Client: A lone proline marks the loop between a helix and a strand at this site on the THUMP domain of Escherichia coli tRNA sulfurtransferase.

The target is: LAIRDALTRIPGIHHILEVEDVPFTDMHDIFEKALVQYRDQLEGKTFCVRVKRRGKHDFSSIDVERYVGGGLNQHIESARVKLTNPDVTVHLEVEDDRLLLIKGR

The starting minibinder is: GIIDLIIELEKQKGQKEPTRIQADIDDDNKVIPVEVTGGDEDDPNTKRIKRDIERVVSDWLNQ

Computed backbone of the complex, before any changes:
């Protein structure tokens, strides 16, 4: 992508992440969106879910990690949860009613 | 369409988390809303990088 190459040449830039910022309603909705994004990447892999959370919610970062991790484990038959040195770390950022999905680098 | 980018800056001495600049590129309106998070928006290094981002994106959109 030409724009990404041009941006990386600016002195002082370390990383550029392509992201999608989407609304969510509850933890189940977060899980469904994560499943769509990560299903293919997690096939045959070990993984864990790590959540950064900002704002006021009725759930904690750990609540989201457990809910999403459990759901992904249940719905991706060949994937397995591994909390230490997994093949893939699923990074989710939750701020207020918005979910940030990391699509690519 | 819109291109959503998170641009993480090289950490300066004493920084625990990198400064992030979010750039939402809307080529329909040719508007470049650039929002700084995780750092001091008034920092001269951050301001220069933000200006460089705006210039590069503007050039890309207007070619």
């Amino acid at each position: 992508l030409a724009i990404r190459d041009a941006l990386t040449r600016i002195p002082g830039i370390h990383h550029i992440l392509e992201v999608e910022d989407v609304p969510f309603t509850d933890m189940h909705d977060i899980f469904e969106k994560a499943l769509v994004q990560y299903r293919d990447q997690l096939e045959g892999k070990t993984f864990c879910v790590r959540v950064k959370r900002r704002g006021k919610h009725d759930f904690s970062s750990i609540d989201v990690e457990r809910y999403v991790g459990g759901g992904l484990n249940q719905h991706i038959e060949s994937a397995r949860v591994k909390l230490t040195n997994p093949d893939v770390t699923v990074h989710l950022e939750v701020e207020d009613d918005r979910l940030l999905l990391i699509k690519g680098r | 369409g819109i291109i959503d980018l998170i641009i993480e800056l090289e950490k300066q001495k004493g920084q625990k988390e990198p400064t992030r600049i979010q750039a939402d590129i809307d080529d329909d309106n040719k508007v470049i809303p650039v929002e700084v998070t995780g750092g001091d928006e008034d920092d001269p290094n951050t301001k220069r990088i933000k200006r460089d981002i705006e210039r590069v994106v503007s050039d890309w959109l207007n070619q």

How do they meet?

Consultant: All structures and outcomes here come from computation, not measurement. The binder's first strand pairs with target His14 through Val19 by backbone hydrogen bonds. Its helix covers target Ile3, Ala6, Leu7, Ile10 and Ile13 and reaches that proline, Pro11.

Client: What does D4T/G38R do? Binder Asp4 pairs with target Val19, while Gly38, in the third strand, has no lasting contact.

Consultant: It is predicted to stabilize the complex and becomes the running best. Thr4 keeps the pairing, and Arg38 lies against target Arg54 despite their like charges. Binder Glu17 also gains a salt bridge to Arg54. Threonine's preference for strands may help, but neither substitution is isolated.

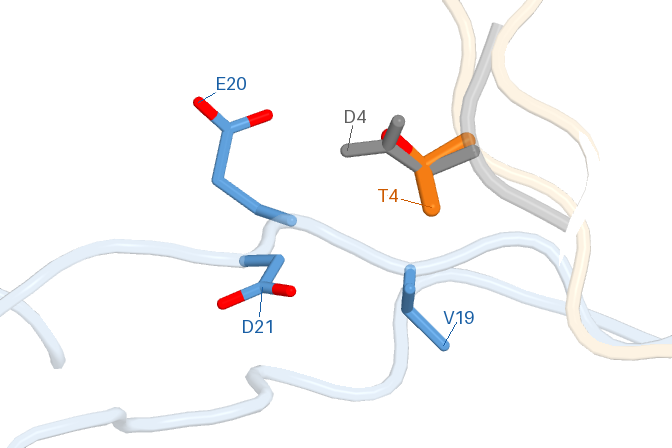
D4T beside target Val19, Glu20 and Asp21, with the old side chain gray, the new one orange and target residues blue. Each close-up shows one of several predicted models, with close polar atoms joined by dashes; the text follows the consensus of the predictions, so the two can differ.

Client: And E8H/V56Y on that background? Binder Glu8 pairs with the backbone of target His14 and His15; helical Val56 contacts target Ala6, Leu7 and Ile10.

Consultant: That mutant is computed to be highly unfavorable. His8 adds a hydrogen bond to target His15 and Tyr56 keeps valine's partners, but the binder's Glu17 bridge disappears. Tyrosine may be too bulky here.

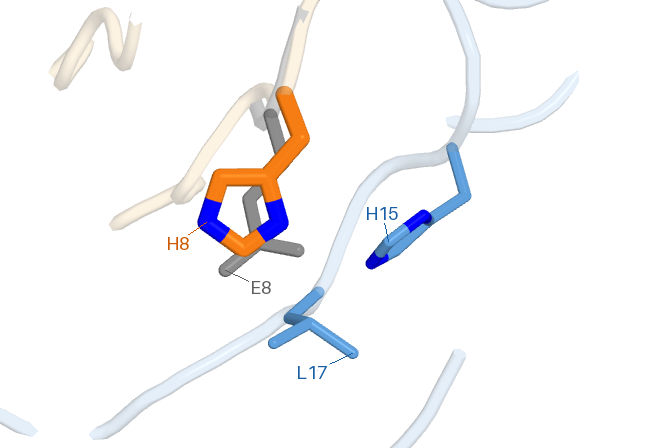
E8H with target His15 and Leu17.

Client: What about L5A/R20Y? Binder Leu5 rests on target Ile16 and Glu18, and second-strand Arg20 forms a salt bridge with target Glu93.

Consultant: Binding is predicted to diminish sharply. Ala5 only grazes target Ile16 and Leu17, Tyr20 brushes target His91, and the binder's Glu17 bridge goes too. Lost packing and charge pairing probably contribute.

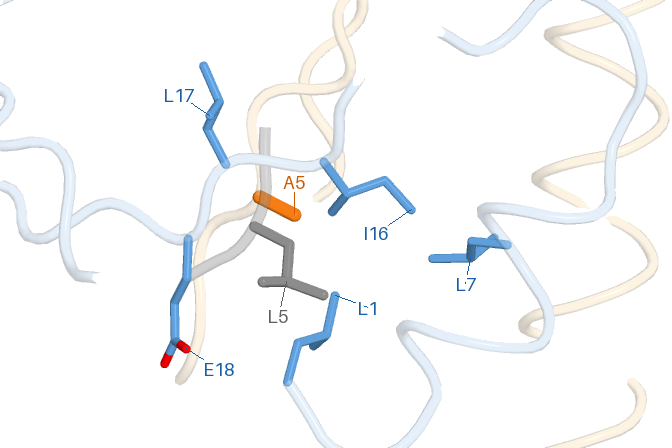
L5A near target Ile16, Leu17 and Glu18.

Client: How does I3M/T4V fare? In the binder's first strand, Ile3 touches target Glu18 and Thr4 pairs with target Val19.

Consultant: It is inferior by the score. Both positions keep their partners, though binder Ile25 leaves target Ile3. The contacts offer no clear explanation.

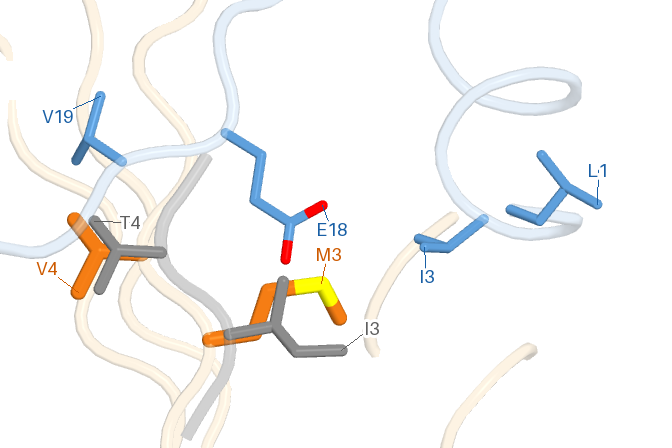
I3M/T4V with target Ile3, Glu18 and Val19.

Client: Take I3Y/R38E, where binder Ile3 contacts target Glu18 and Arg38 adjoins target Arg54.

Consultant: The pair is predicted to destabilize the complex. Tyr3 scarcely reaches Glu18. Glu38 forms a salt bridge with Arg54 while binder Glu17 loses its own, so the charge reversal may merely trade one bridge for another.

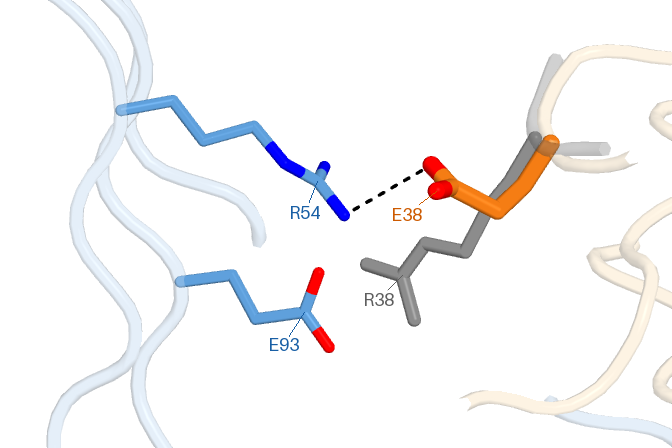
R38E with target Arg54 and Glu93.

Client: What of E10Q/E17Y, in the binder's loop? Glu10 has a backbone bond to target Gly12 and touches target His14; Glu17 bridges to target Arg54.

Consultant: This is computed to be unfavorable. Gln10 preserves the old contacts, whereas Tyr17 finds no steady partner, making the broken salt bridge the likelier cause.

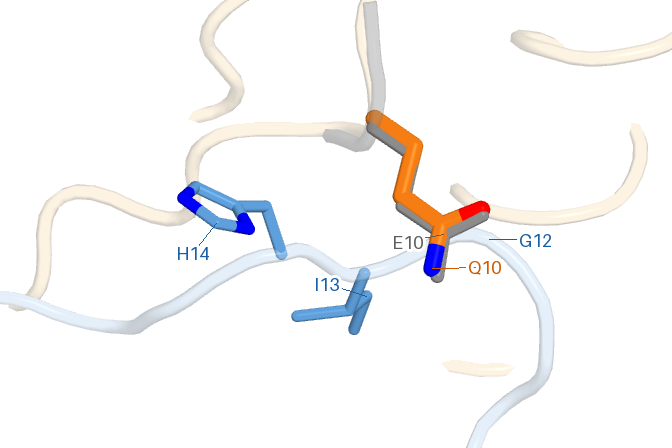
E10Q beside target Gly12, Ile13 and His14.

Client: And E17H/R38G? Both original binder residues contact target Arg54.

Consultant: It is predicted to diminish binding. Neither replacement holds on to the target, and binder Arg20 now sits near the like-charged Arg54. Losing the contacts around that arginine plausibly accounts for it.

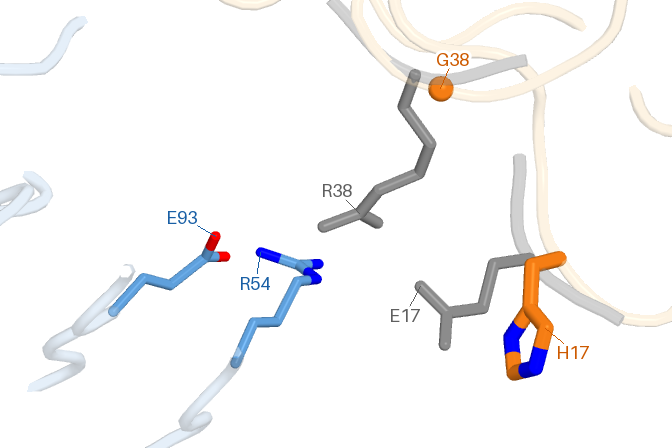
E17H/R38G with target Arg54 and Glu93.

Client: Does W60F change anything? Trp60, late in the binder's helix, leans on target Ile3.

Consultant: It is predicted to be tolerated, with essentially no change, so the running best stays. Phe60 still covers Ile3, joined by binder Val57. A smaller aromatic ring seems sufficient.

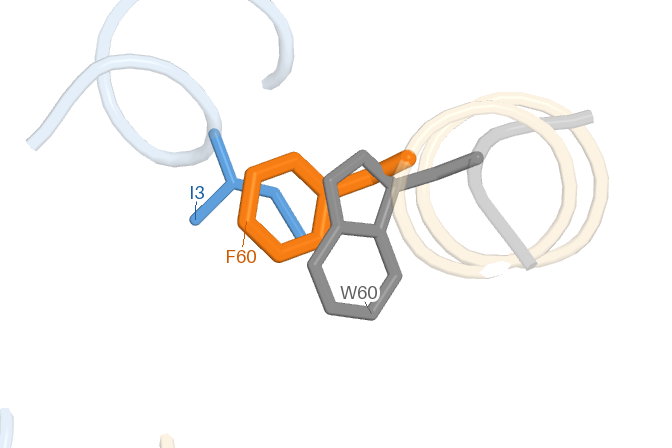
W60F beside target Ile3.

Client: Consider E8Y/I53M. Binder Glu8 pairs with target His14 and His15, and helical Ile53 sits against target Leu7 and Ile13.

Consultant: The mutant is far inferior by the score. Tyr8 adds contacts with target His15, Leu17 and Glu93, while Met53 exchanges target Ile13 for Ile10. The helix may fit less well, or the glutamate may matter; extra contacts alone guarantee nothing.

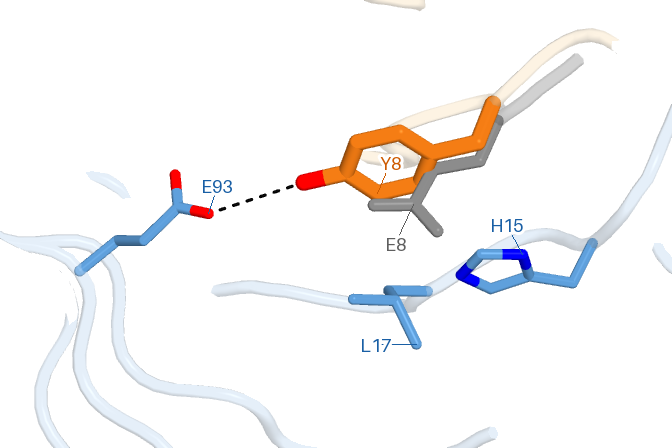
E8Y with target His15, Leu17 and Glu93.

Client: What happens with L9Q/D52N? Binder Leu9 skims target Gly12 through His14, and helical Asp52 touches target Ile10.

Consultant: It is computed to be neutral and is not carried forward. Gln9 remains peripheral and Asn52 retains Ile10, suggesting that this contact needs no negative charge.

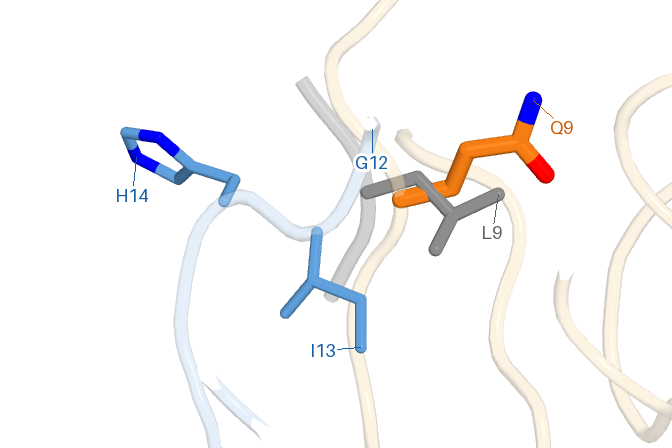
L9Q near target Gly12, Ile13 and His14.

Client: And E17W/R20N? Binder Glu17 and Arg20 bridge to target Arg54 and Glu93, respectively.

Consultant: Together they are predicted to destabilize the complex greatly. Neither Trp17 nor Asn20 keeps a stable contact. These neutral side chains presumably cannot replace the complementary charges.

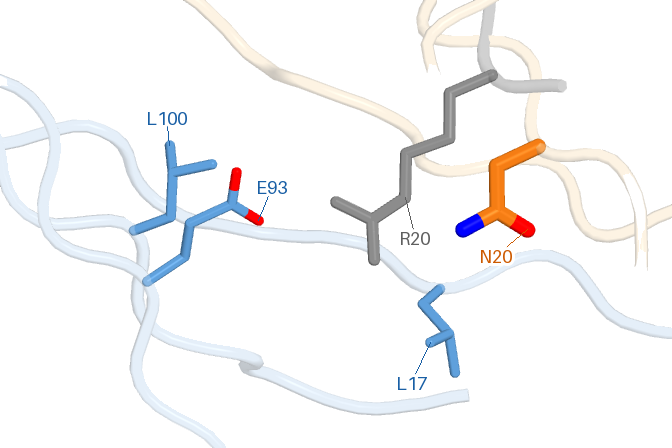
R20N with target Leu17, Glu93 and Leu100.

Client: What about E17Y alone, at the binder glutamate paired with target Arg54?

Consultant: It is predicted to be damaging. Tyr17 makes no lasting contact. This isolates position 17 and supports the inference that its negative charge is useful.

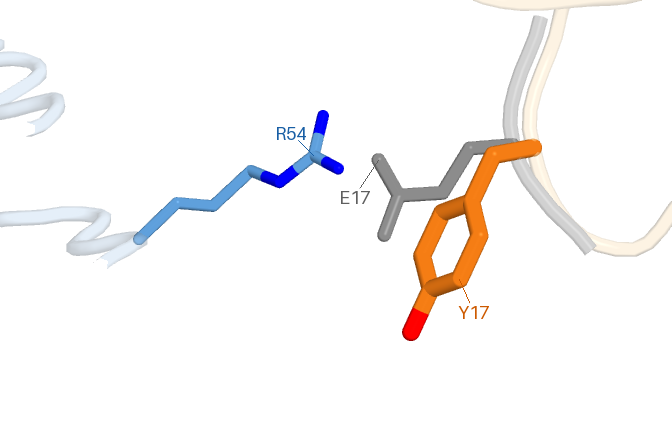
E17Y with target Arg54.

Client: How about R38Y/W60I? Binder Arg38 meets target Arg54, and Trp60 covers target Ile3.

Consultant: By the score, it is inferior. Ile60 retains Ile3, but Tyr38 hardly reaches Arg54 and the binder's Glu17 bridge is lost. Either that disruption or the missing ring at position 60 could be responsible.

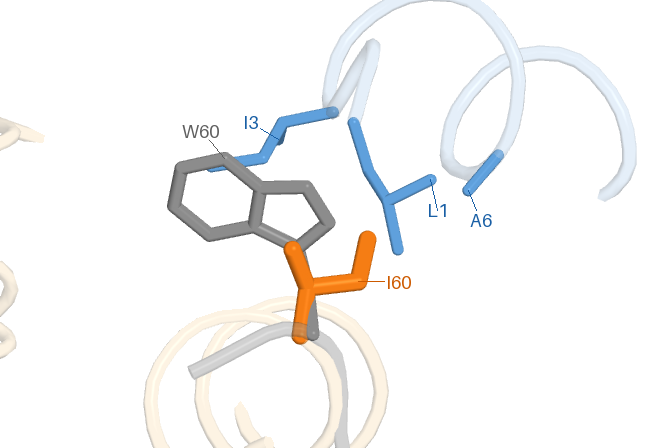
W60I near target Leu1, Ile3 and Ala6.

Client: In the binder's helix, what does R48Q/V57F do? Arg48 hydrogen-bonds to the backbone of target Pro11; Val57 just grazes target Ile3.

Consultant: Predicted binding is about unchanged, and the running best stands. Gln48 releases Pro11, while Phe57 settles against target Ile3 and Leu7. A loss and a gain may cancel, or both may be minor.

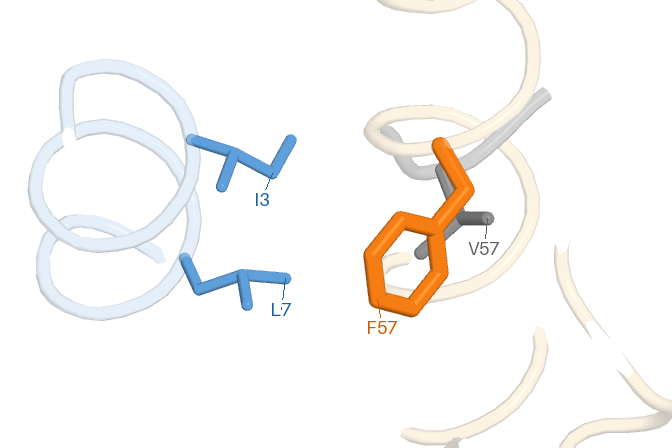
V57F beside target Ile3 and Leu7.

Client: And E35R/N45R? Neither Glu35, in the binder's third strand, nor Asn45, in its helix, has a regular target partner.

Consultant: This mutant is predicted to boost binding and becomes the running best. Arg35 lightly touches target Asp21, and Arg45 target Gly12. Binder Gln22 gains a hydrogen bond to Asp21 and binder Leu9 meets target Ile13, though Arg48 loses its bond to target Pro11. Positive charge may suit the vicinity of Asp21, but the credit cannot be divided.

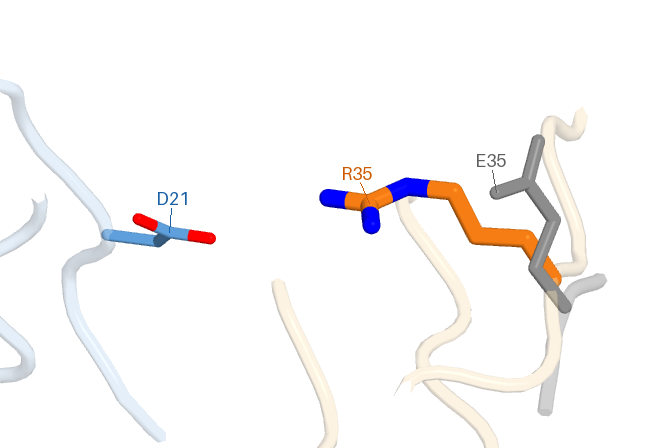
E35R with target Asp21.

Client: From there, what does I7H/R20N do? Binder Ile7 nestles against target Ile13 and Ile16, and Arg20 bridges to target Glu93.

Consultant: It is predicted to be severely damaging. His7 keeps both partners and adds target Leu7, but Asn20 disengages, and binder Glu17 and Arg38 lose bridges to target Arg54 and Glu95. A polar ring in a hydrophobic patch and a disrupted charge network are both plausible causes.

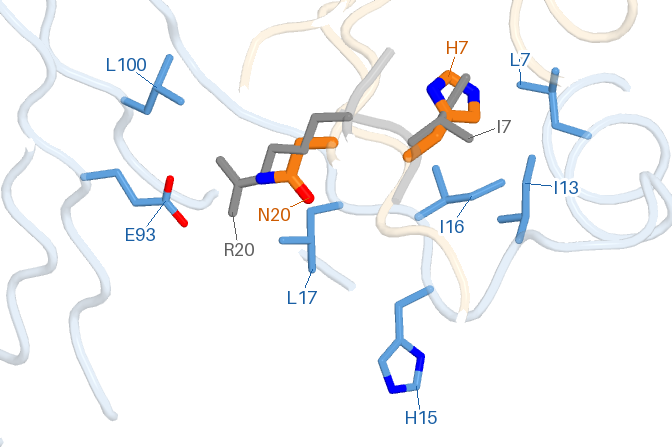
I7H/R20N with target Leu7, Ile13, Ile16 and Glu93.

Client: What about I32F? Ile32 lies in a binder loop without a persistent target contact.

Consultant: The substitution is computed to be favorable and joins the running best. Phe32 has no steady partner either, so the contacts do not explain the gain.

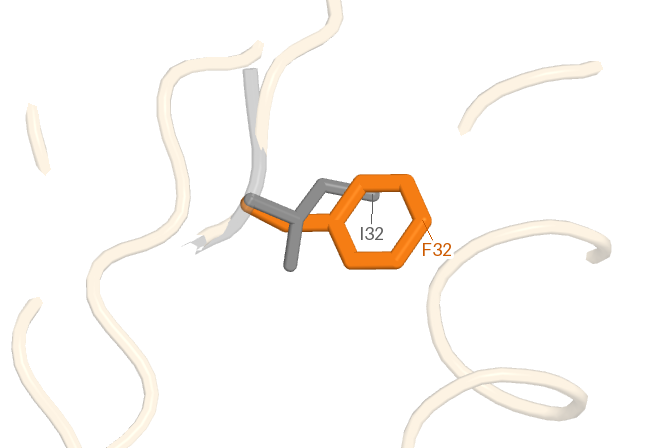
I32F, with no target residue close enough to draw.

Client: And I25W/R45Y? Binder Ile25, in the second strand, brushes target Ile3, and Arg45 skims target Gly12.

Consultant: They are predicted to diminish binding greatly. Trp25 loses touch with the target, Tyr45 stays marginal, and binder Leu9 and Ile49 both leave target Ile13. The bulky rings may disturb neighboring packing.

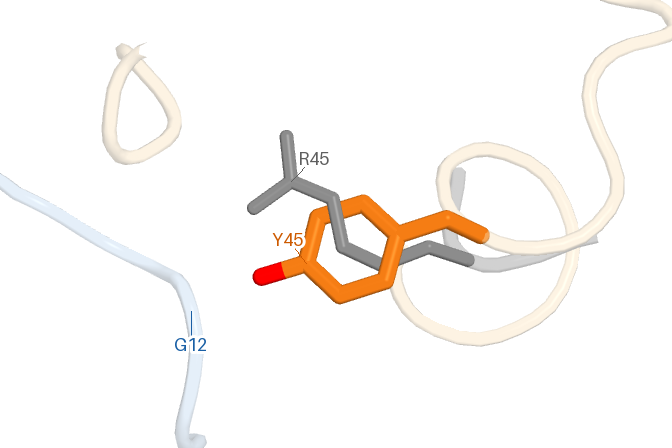
R45Y near target Gly12.

Client: Which design is best overall?

Consultant: The one carrying D4T/I32F/E35R/G38R/N45R, which is far superior to the start by the score and has a confidently predicted interface.

Its sequence is: GIITLIIELEKQKGQKEPTRIQADIDDDNKVFPVRVTRGDEDDPRTKRIKRDIERVVSDWLNQ

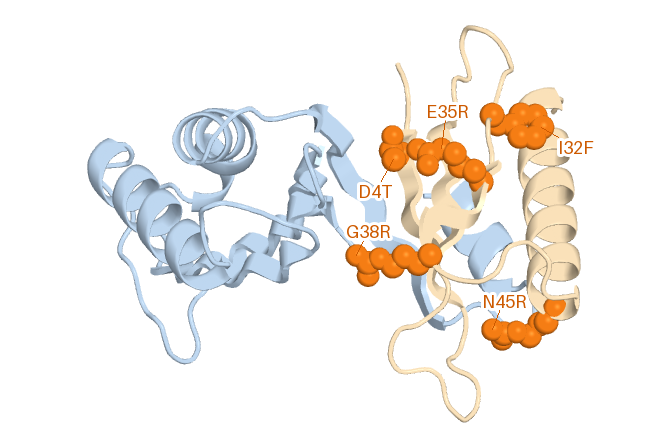
The whole final complex, with the target pale blue, the binder pale orange and side chains that differ from the start as orange spheres.

Client: So what does this target want from a binder?

Consultant: The predictions favor binder residues 4 to 10 running along target Gly12 to Val19 with backbone hydrogen bonds, with threonine at 4 and hydrophobic Leu5, Ile6 and Ile7. On the binder's helix, they favor aliphatic Ile49, Ile53 and Val56 over the target's hydrophobic patch, and either tryptophan or phenylalanine at 60 against target Ile3.

Around that core, they favor complementary charges: binder Glu17 for target Arg54, Arg20 and Arg38 for target Glu93 and Glu95, and possibly Arg35 near target Asp21. Phenylalanine is preferred over isoleucine at binder position 32, for unclear reasons.

They argue against removing the binder's charges at 17 and 20, shrinking Leu5, making position 7 polar, or placing rings at 8, 25, 45 and 56. Apart from position 17, those cautions rest on paired substitutions and remain tentative for any single residue.